The starting design is a 119-residue nanobody set against NarW, a probable nitrate reductase molybdenum cofactor assembly chaperone from Escherichia coli. It meets the target's helices and loops with all three of its binding loops (CDRs) and part of its framework. Every structure and binding effect described here is a prediction, and none has been measured.

Target sequence: MQILKVIGLLMEYPDELLWECKEDALALIRRDAPMLTDFTHNLLNAPLLDKQAEWCEVFDRGRTTSLLLFEHVHAESRDRGQAMVDLLAEYEKVGLQLDCRELPDYLPLYLEYLSVLPDDQAKEGLLNVAPILALLGGRLKQREAPWYALFDALLQLAGSSLSSDSVTKQVNSEERDDTRQALDAVWEEEQVKFIEDNATACDSSPLNQYQRRFSQDVAPQYVDISAGGGK

Starting binder sequence: QLQLVESGGGLVQPGGSLRLSCEASGFTVSNYNTGWYRQAPGKQRELVAFIFTDGITLYADSVKGRFTISRDNAKNTVYLQMNSLRPEDTAIYYCAAFTLGGGGGSYYWGKGTPVTVSS

Predicted starting complex, target first:
């Protein structure tokens, strides 16, 4: 399912190379993912700097719309560490080499991995994360971020009945915890010490944008293995 | 050691109601994204309803407005309230907990509980 690589590129931080290749991207989208034609056209014909700013506001502002799959899962540290190892092993089987800067649970990288699998296996990989795709799509849609279309397309390609509309009612209550006022309140309470969100703000976008097989710093799972981490 | 046990299935007339229960043992269910899936004879397994650890819920379009997923943390149990049942809801219903493993995640599955909707 080669189109998953193109969808991953459209999901990443906007860069000059993609904007220069707009006609090729549009041709592939019209052929293999025609549901994304309007999105792709509107994205790549907008000013690059405007879309870069919008991307940061959407994906680097908080953790609820993070493109890191494991940000949307609660798991024991041992299971999380094992999942990172398992993903790295799968990527190496298909010739994707990651270094210490690449994050294995980064969704565009996962899509690149799926894009080189047989179609039935690629669909299974999408279905495994379909609830997370629907959750992210719904959060993006409520924020009026056009990137929600990518998640609806992935769900359609997976053959899932889910969409960004599957979570609409529940995202309303969540929005109160993820509003600018809620984020500002957390910031003001902890202004002496940054909490887990400051490392993933807009300043983390260069790290995510640098997600190419040759990133120098993979953020390894350095979890305190004390009794509190045994869950 | 880790187990999910479904119950509450059975035979019901169209328009009727059933409540499915999924009791978890060996782990705390509220720490996992969990869901209900179903598989009709000769068809692929499909998602019915899903609940995230933070309480966000989602539903397949075919059941939206008729089914409700919920969680009782004190009983370590996930429920599926099924109202206005239709013959097309006939399937084996599985409880599942999403775990991180095996190339992008996997599911820990219950044994299933059959539901039949017929007159």
């Amino acid at each position: 399912m080669q189109i998953l690589k193109v969808i991953g590129l459209l999901m990443e931080y906007p860069d000059e190379l993609l904007w220069e290749c707009k006609e090729d991207a549009l041709a592939l989208i019209r052929r293999d993912a025609p549901m994304l034609t309007d999105f792709t056209h509107n994205l790549l014909n907008a000013p690059l700097l405007d879309k870069q700013a919008e991307w940061c506001e959407v994906f680097d502002r908080g953790r609820t719309t993070s493109l890191l799959l494991f940000e949307h899962v609660h798991a024991e540290s041992r299971d999380r560490g094992q999942a990172m190892v398992d993903l790295l092993a799968e990527y190496e089987k298909v010739g994707l080499q990651l270094d210490c800067r690449e994050l294995p649970d980064y969704l565009p990288l996962y899509l690149e991995y799926l894009s080189v699998l047989p179609d039935d296996q690629a669909k299974e990989g999408l279905l495994n994360v379909a609830p997370i795709l629907a959750l992210l799509g719904g959060r993006l849609k409520q924020r009026e971020a056009p990137w929600y279309a990518l998640f609806d397309a992935l769900l359609q390609l997976a053959g899932s009945s889910l969409s960004s509309d599957s979570v609409t009612k529940q995202v309303n209550s969540e929005e109160r915890d993820d509003t600018r006022q809620a984020l500002d309140a957390v910031w003001e309470e902890e202004q002496v010490k940054f909490i887990e969100d400051n490392a993933t703000a807009c300043d983390s976008s260069p790290l995510n944008q640098y997600q190419r097989r040759f990133s120098q710093d993979v953020a390894p799972q350095y979890v305190d293995i004390s009794a509190g981490g045994g869950k | 050691q880790l187990q999910l046990v479904e119950s509450g299935g059975g035979l019901v007339q169209p328009g009727g109601s059933l409540r499915l229960s999924c009791e978890a043992s060996g782990f705390t269910v509220s720490n996992y994204n969990t869901g209900w899936y179903r598989q009709a004879p000769g068809k692929q397994r499909e998602l019915v309803a899903f609940i995230f650890t933070d309480g966000i819920t989602l539903y397949a379009d075919s059941v939206k407005g008729r089914f409700t997923i919920s969680r009782d943390n004190a009983k370590n149990t996930v429920y599926l309230q099924m109202n206005s049942l239709r013959p097309e809801d006939t399937a084996i219903y599985y409880c599942a907990a999403f775990t991180l493993g095996g190339g992008g995640g996997s599911y820990y599955w219950g044994k299933g509980t059959p539901v039949t909707v017929s007159s």

Residues are numbered sequentially along each chain, without an antibody numbering scheme. In CDR2, Phe50, Phe52, Ile56 and Leu58 cover a largely nonpolar target surface that includes Pro131, Leu135 and Val167, while Asp54 forms a salt bridge with target Arg139. CDR1 lies by target His72 and His74. In CDR3, Phe98 and Leu100 rest against target Val73, and Tyr107 meets target Asn128.

Each candidate is made from the best design so far and compared with it. Its mutations, always in the binder, carry forward only if it improves on that design.

## Positions 57 and 100

What happens with serine in place of Thr57 and asparagine in place of Leu100?

Predicted binding stays about the same. Leucine's contacts with target Phe70, Val73, Ala75 and Arg80 disappear, leaving asparagine only Ala83. Ser57 gains hydrogen bonds to target Gln170, which may help offset the loss.

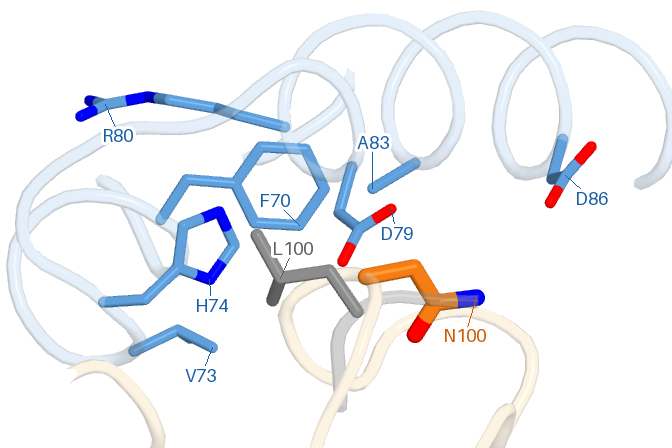
Asparagine in place of Leu100 near target Phe70, Val73 and Ala83, with the old side chain gray, the new one orange and target residues blue. Throughout, dashed lines are the polar contacts of just the one model drawn; a bond that most other predictions lack is treated as absent in the text.

## Positions 102 and 105

How does CDR3 fare with proline in place of Gly102 and valine in place of Gly105?

The modelled interface improves, and both mutations are kept. Gly105 only grazes target Asn128, whereas valine supplies a nonpolar side chain against target Phe70 and Val129. Proline adds no contact, though it may stiffen the loop.

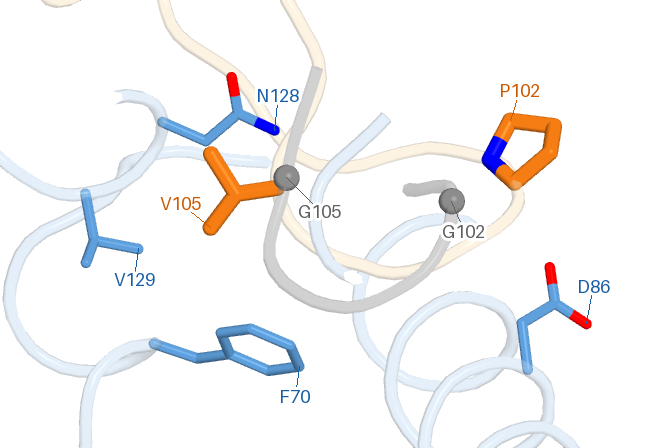
Valine in place of Gly105 and proline in place of Gly102, with target Phe70, Asp86, Asn128 and Val129.

## Positions 31 and 103

What about isoleucine in place of Asn31 and aspartate in place of Gly103?

Expected affinity hardly moves. Residue 31 stays at the fringe, near target His74. Residue 103 trades a backbone hydrogen bond to target Asp86 for one to Tyr110, and brings a negative charge close to the target's acidic Glu90.

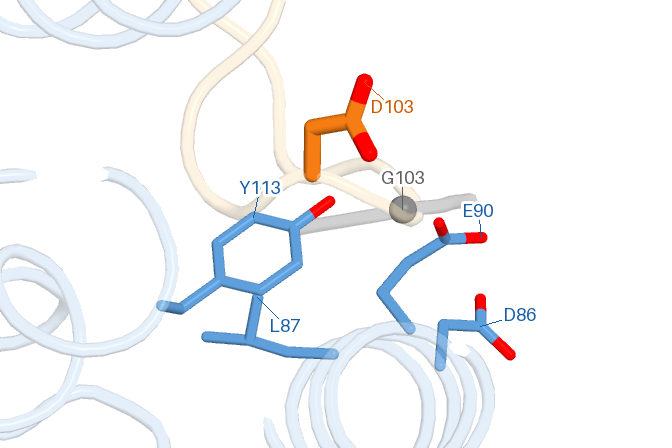
Aspartate in place of Gly103, with target Asp86, Leu87 and Glu90.

## Positions 31 and 102

What follows from serine in place of Asn31 and glycine in place of Pro102?

The candidate is about as likely to bind, by the model. Ser31 gains a backbone hydrogen bond to target His74, and residue 102 only brushes target Asp86 either way. This hints that Val105 matters more than the proline, though neither is tested alone.

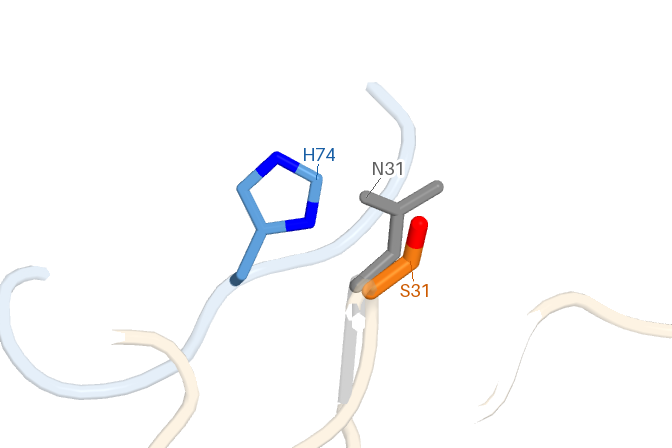
Serine in place of Asn31, with target His74.

## Positions 98 and 102

How does the design respond to leucine in place of Phe98 and glycine in place of Pro102?

It is predicted to bind better and becomes the best design so far. The contacts do not readily explain why: phenylalanine presses on target Val73 and Ile132, while leucine only skims them, and residue 102 remains peripheral. Elsewhere, binder Leu58 gains contact with target Leu162.

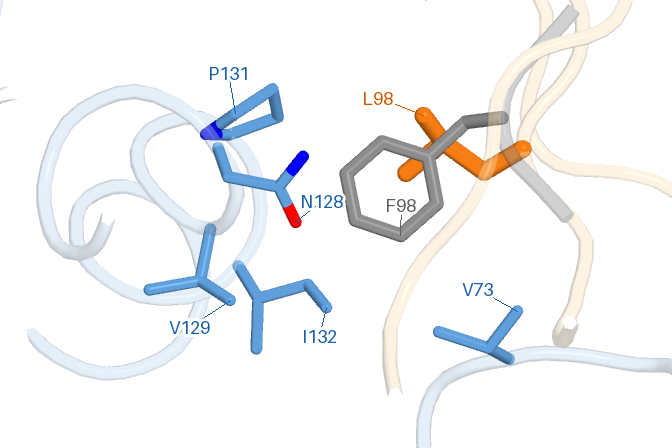
Leucine in place of Phe98, with target Val73, Pro131 and Ile132.

## Positions 54 and 58

What comes of tyrosine in place of Asp54 and valine in place of Leu58?

The pair is expected to reduce affinity. Tyrosine lies against target Leu135 and hydrogen-bonds to Arg139, but gives up the salt bridge. The shorter valine no longer reaches target Pro131 or Ala134. Either loss could be responsible.

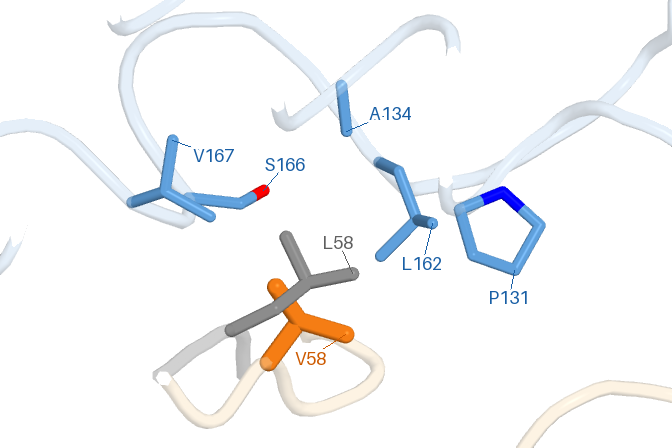
Valine in place of Leu58, with target Pro131, Ala134 and Val167.

## Positions 58 and 101

And alanine in place of Leu58, with isoleucine in place of Gly101?

The modelled interface is about as good as before. Alanine keeps only target Ser166 and Val167 of leucine's partners, while Ile101 gains contact with target Asp79. The effects may cancel, or a long side chain at 58 may be dispensable.

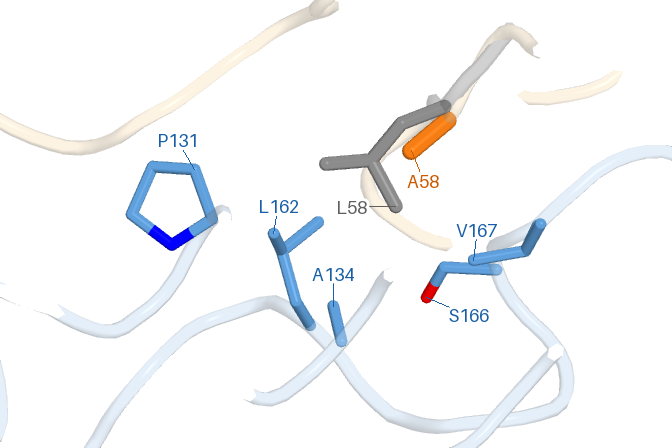
Alanine in place of Leu58, with target Pro131, Ser166 and Val167.

## Positions 57 and 103

What is the effect of isoleucine in place of Thr57 and serine in place of Gly103?

Little changes in predicted binding. Isoleucine lacks threonine's hydroxyl but preserves the backbone-to-backbone hydrogen bond with target Thr168 and rests against that residue. Ser103, like the glycine, makes only glancing contact.

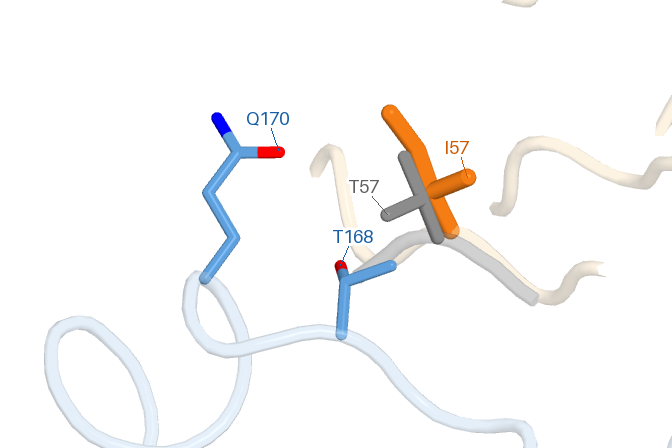
Isoleucine in place of Thr57, with target Thr168 and Gln170.

## Positions 31 and 105

Where do glutamine in place of Asn31 and asparagine in place of Val105 lead?

This candidate is far less likely to bind, by the model. Valine's contact with target Val129 and backbone hydrogen bond to Asn128 vanish, and the polar asparagine finds no steady partner. Gln31 reaches target Ala75 and Glu76, and the binder shifts position. Losing a nonpolar anchor at 105 is a plausible cause.

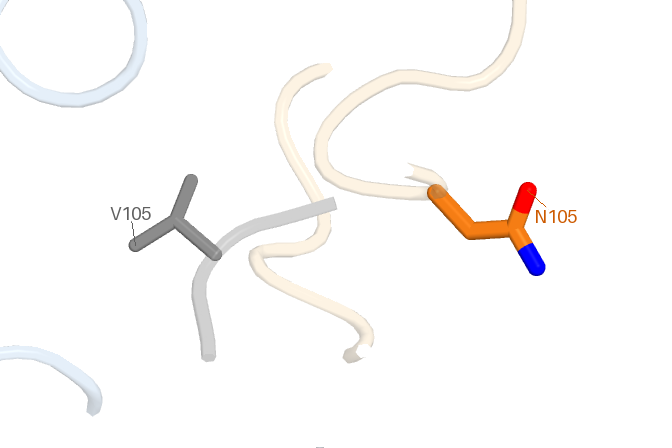
Asparagine in place of Val105, with the old binder laid onto the new pose.

## Positions 58 and 107

What happens with glutamine in place of Leu58 and leucine in place of Tyr107?

Expected affinity holds roughly level. Glutamine retains much of leucine's packing and adds a hydrogen bond to the backbone of target Pro131. That may balance the loss of tyrosine's hydrogen bond and close contact with target Asn128.

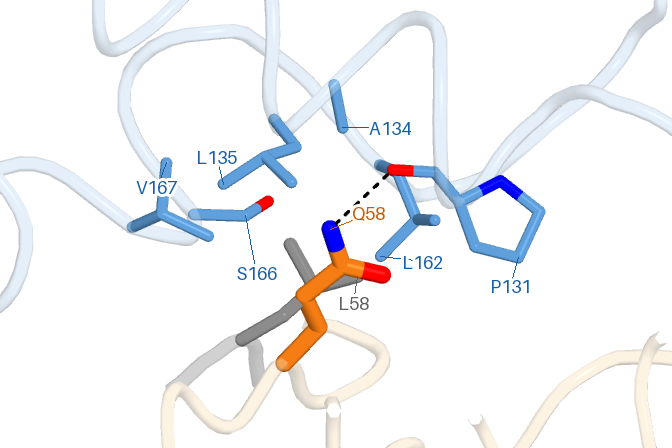
Glutamine in place of Leu58, with target Pro131, Leu162 and Val167.

## Positions 98 and 102 again

What about methionine in place of Leu98 and proline in place of Gly102?

Together they are expected to enhance affinity, and both carry forward. Methionine settles against target Val73, Pro131 and Ile132, which leucine only skims, so its flexible, unbranched chain seems to suit this nonpolar patch. Pro102 still hardly meets target Asp86, while binder Leu100 gains contact with target Ala83.

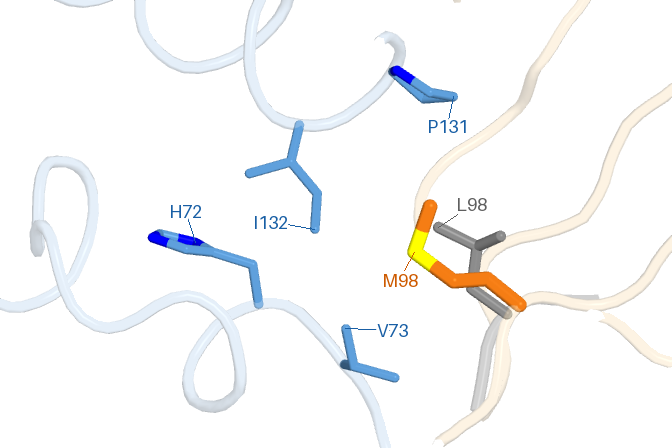
Methionine in place of Leu98, with target Val73, Pro131 and Ile132.

## Positions 56 and 57

How does CDR2 take histidine in place of both Ile56 and Thr57?

The candidate is predicted to bind about equally well. His56 keeps target Leu135 and exchanges Val171 for Val167. His57 gives up the hydrogen bonds to target Thr168 but lies against Gln170 and Ser173, perhaps in compensation.

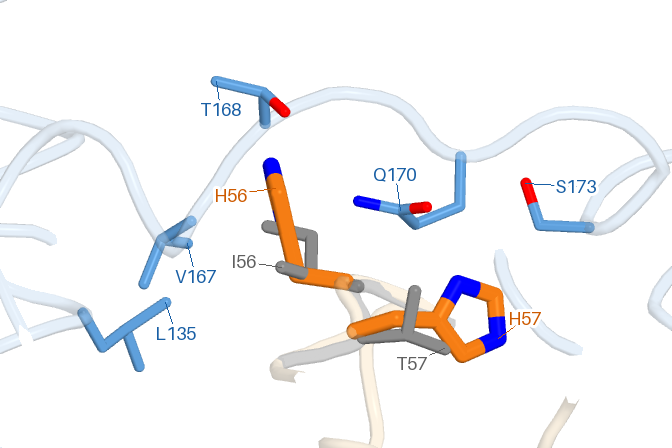
Histidines in place of Ile56 and Thr57 near target Leu135, Thr168 and Gln170, with the old binder laid onto the new pose.

## Positions 56 and 99

What results from threonine in place of Ile56 and arginine in place of Thr99?

The modelled interface neither improves nor deteriorates appreciably. The smaller Thr56 holds on to target Leu135 but loses Val171. Arginine, despite its length and charge, only grazes target Val73, much as threonine does.

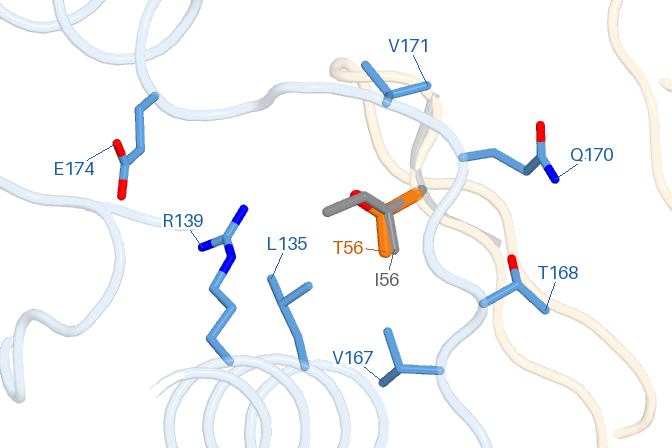
Threonine in place of Ile56, with target Leu135 and Val171.

## Positions 31 and 55

And serine in place of Asn31, with histidine in place of Gly55?

The likelihood of binding is much the same, by the model. Both positions sit at the edge of the interface before and after, with residue 31 just brushing target His74 and residue 55 target Gln170.

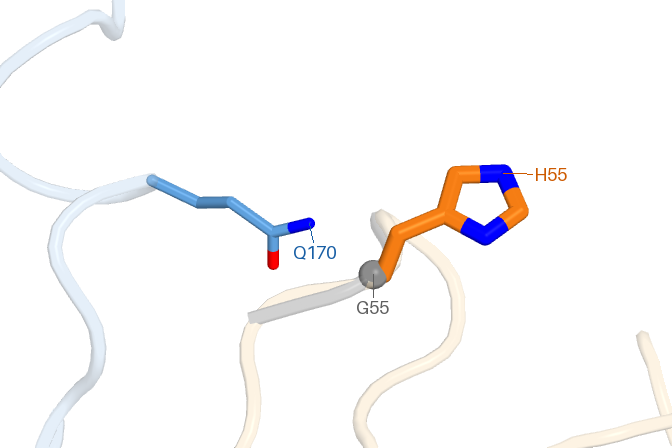
Histidine in place of Gly55, with target Gln170.

## Positions 50 and 105

What comes of valine in place of Phe50 and tryptophan in place of Val105?

The modelled interface deteriorates sharply. Tryptophan keeps target Val129 and adds Val73, Asn128 and Ile132, but Val50 scarcely reaches target Pro131, where the phenylalanine ring rests. Binder Ile56 also loses target Leu135. The missing ring, the added bulk or both may unsettle the fit.

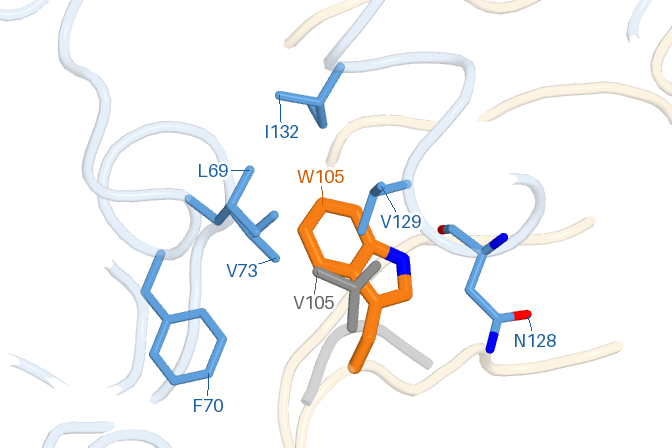
Tryptophan in place of Val105, with target Val73, Asn128, Val129 and Ile132.

## Positions 55 and 58

How does the design fare with glutamine in place of Gly55 and tryptophan in place of Leu58?

It is predicted to bind worse. Gln55 stays peripheral, while tryptophan keeps leucine's partners and adds target Ala130, Leu162 and a hydrogen bond to Ser163. However, binder Thr57, Tyr59 and Lys64 lose their hydrogen bonds to the target backbone. The large ring may displace this stretch, although other candidates absorb similar losses.

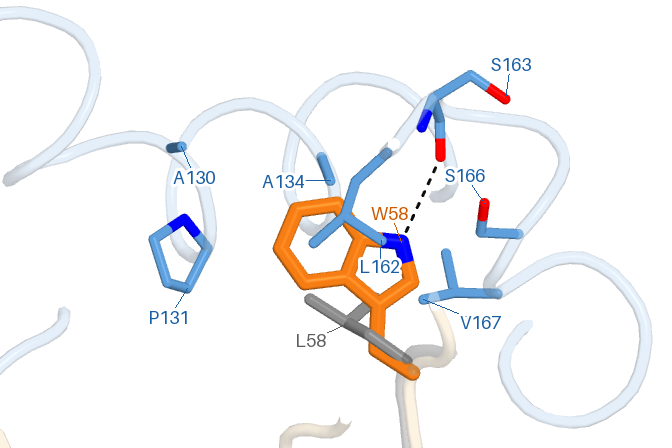
Tryptophan in place of Leu58, with target Ala130, Pro131, Leu162 and Ser163.

## Positions 100 and 104

What follows from tyrosine in place of both Leu100 and Gly104?

The mutations are expected to reduce affinity. Tyr100 keeps leucine's partners and adds target Asp79. Tyr104 turns a marginal position into a broad contact that includes target Leu69, Phe70 and Tyr110. These gains do not explain the outcome, though the loop may be strained by two rings or by losing a glycine.

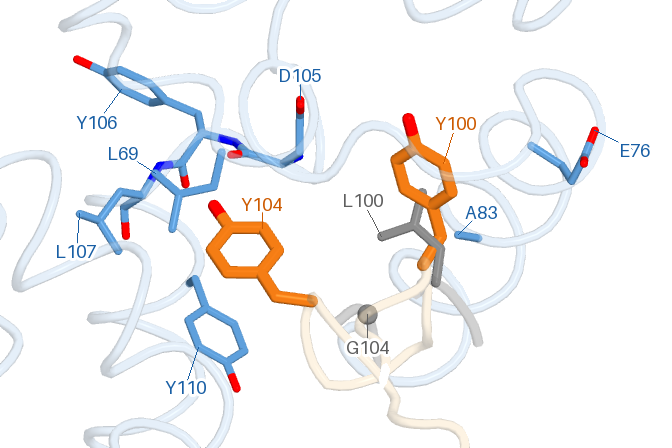
Tyrosines in place of Leu100 and Gly104, with target Leu69, Ala83, Asp105 and Tyr110.

## Positions 58 and 103

What is the effect of isoleucine in place of Leu58 and tryptophan in place of Gly103?

Predicted binding is essentially unchanged. Isoleucine keeps target Pro131 and Val167, exchanging Ala134 and Ser166 for Leu162. Trp103 gains a hydrogen bond to target Glu90, possibly offsetting backbone hydrogen bonds lost around CDR2.

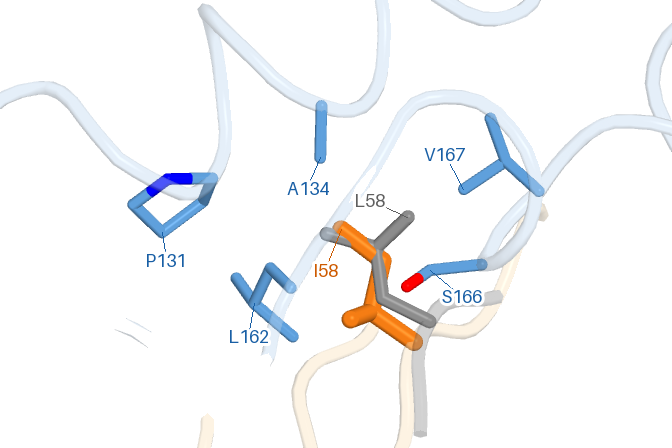
Isoleucine in place of Leu58, with target Pro131, Leu162 and Val167.

## Positions 52 and 98

What happens with isoleucine in place of both Phe52 and Met98?

The candidate is less likely to bind, by the model. Ile52 keeps target Leu135 but loses Pro131, and Ile98 keeps target Val73 and Pro131 but loses Ile132. Binder Phe50 also comes away from target Pro131. The shorter, branched side chains may cover this surface less well.

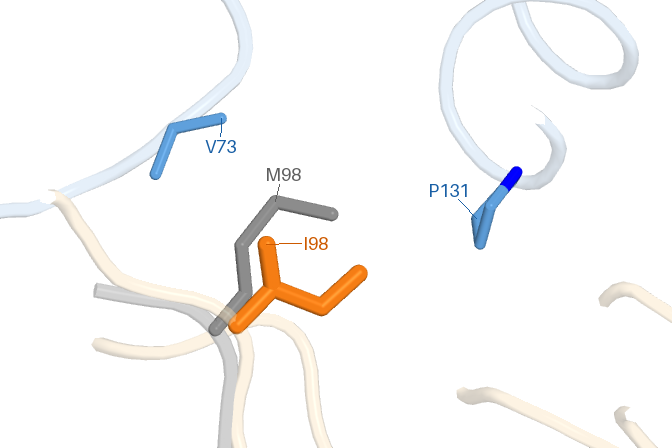
Isoleucine in place of Met98 near target Val73 and Pro131, with the old binder laid onto the new pose.

## The resulting design

The best design overall has methionine in place of Phe98, proline in place of Gly102 and valine in place of Gly105, all in CDR3. It is predicted to bind far better than the starting design, and its interface is modelled with confidence.

Final binder sequence: QLQLVESGGGLVQPGGSLRLSCEASGFTVSNYNTGWYRQAPGKQRELVAFIFTDGITLYADSVKGRFTISRDNAKNTVYLQMNSLRPEDTAIYYCAAMTLGPGGVSYYWGKGTPVTVSS

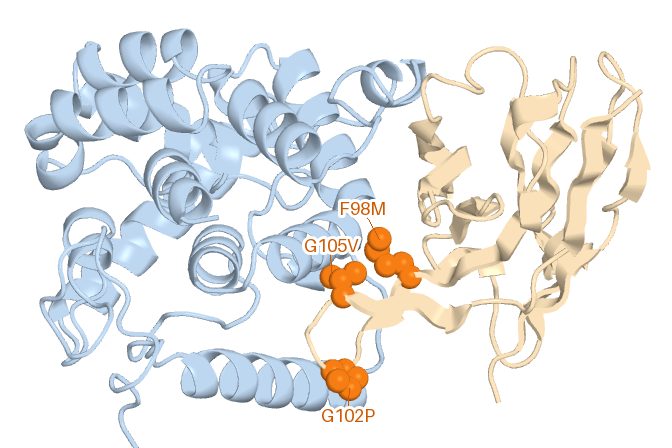
The whole final complex, with the target pale blue, the binder pale orange and the side chains that differ from the start as orange spheres.

## What does NarW want from a binder?

The predictions favor medium-sized nonpolar side chains in CDR3: methionine at 98 against target Val73, Pro131 and Ile132, and valine at 105 against target Val129. Leu100 covers the surface around target Phe70 and Ala83, although one candidate tolerates asparagine there. Any benefit of Pro102 is uncertain.

In CDR2, they favor keeping aromatic Phe50 and Phe52 on target Pro131, and acidic Asp54 opposite target Arg139. Binder residues 57 and 59 add backbone hydrogen bonds to target Thr168 and Ser166. Leucine serves well at 58, where candidates with alanine, glutamine or isoleucine hold level and those with valine or tryptophan fall behind. Changes at binder positions 31, 55 and 103 bring no predicted gain.

The combinations most clearly to avoid are asparagine at 105 with glutamine at 31, and tryptophan at 105 with valine at 50. Tyrosines at 100 and 104 and isoleucines at 52 and 98 are also disfavored. Because the mutations come in pairs, the role of each remains an inference. Still, large rings repeatedly add contacts without improving predicted binding, which suggests that this target rewards a close fit more than added bulk.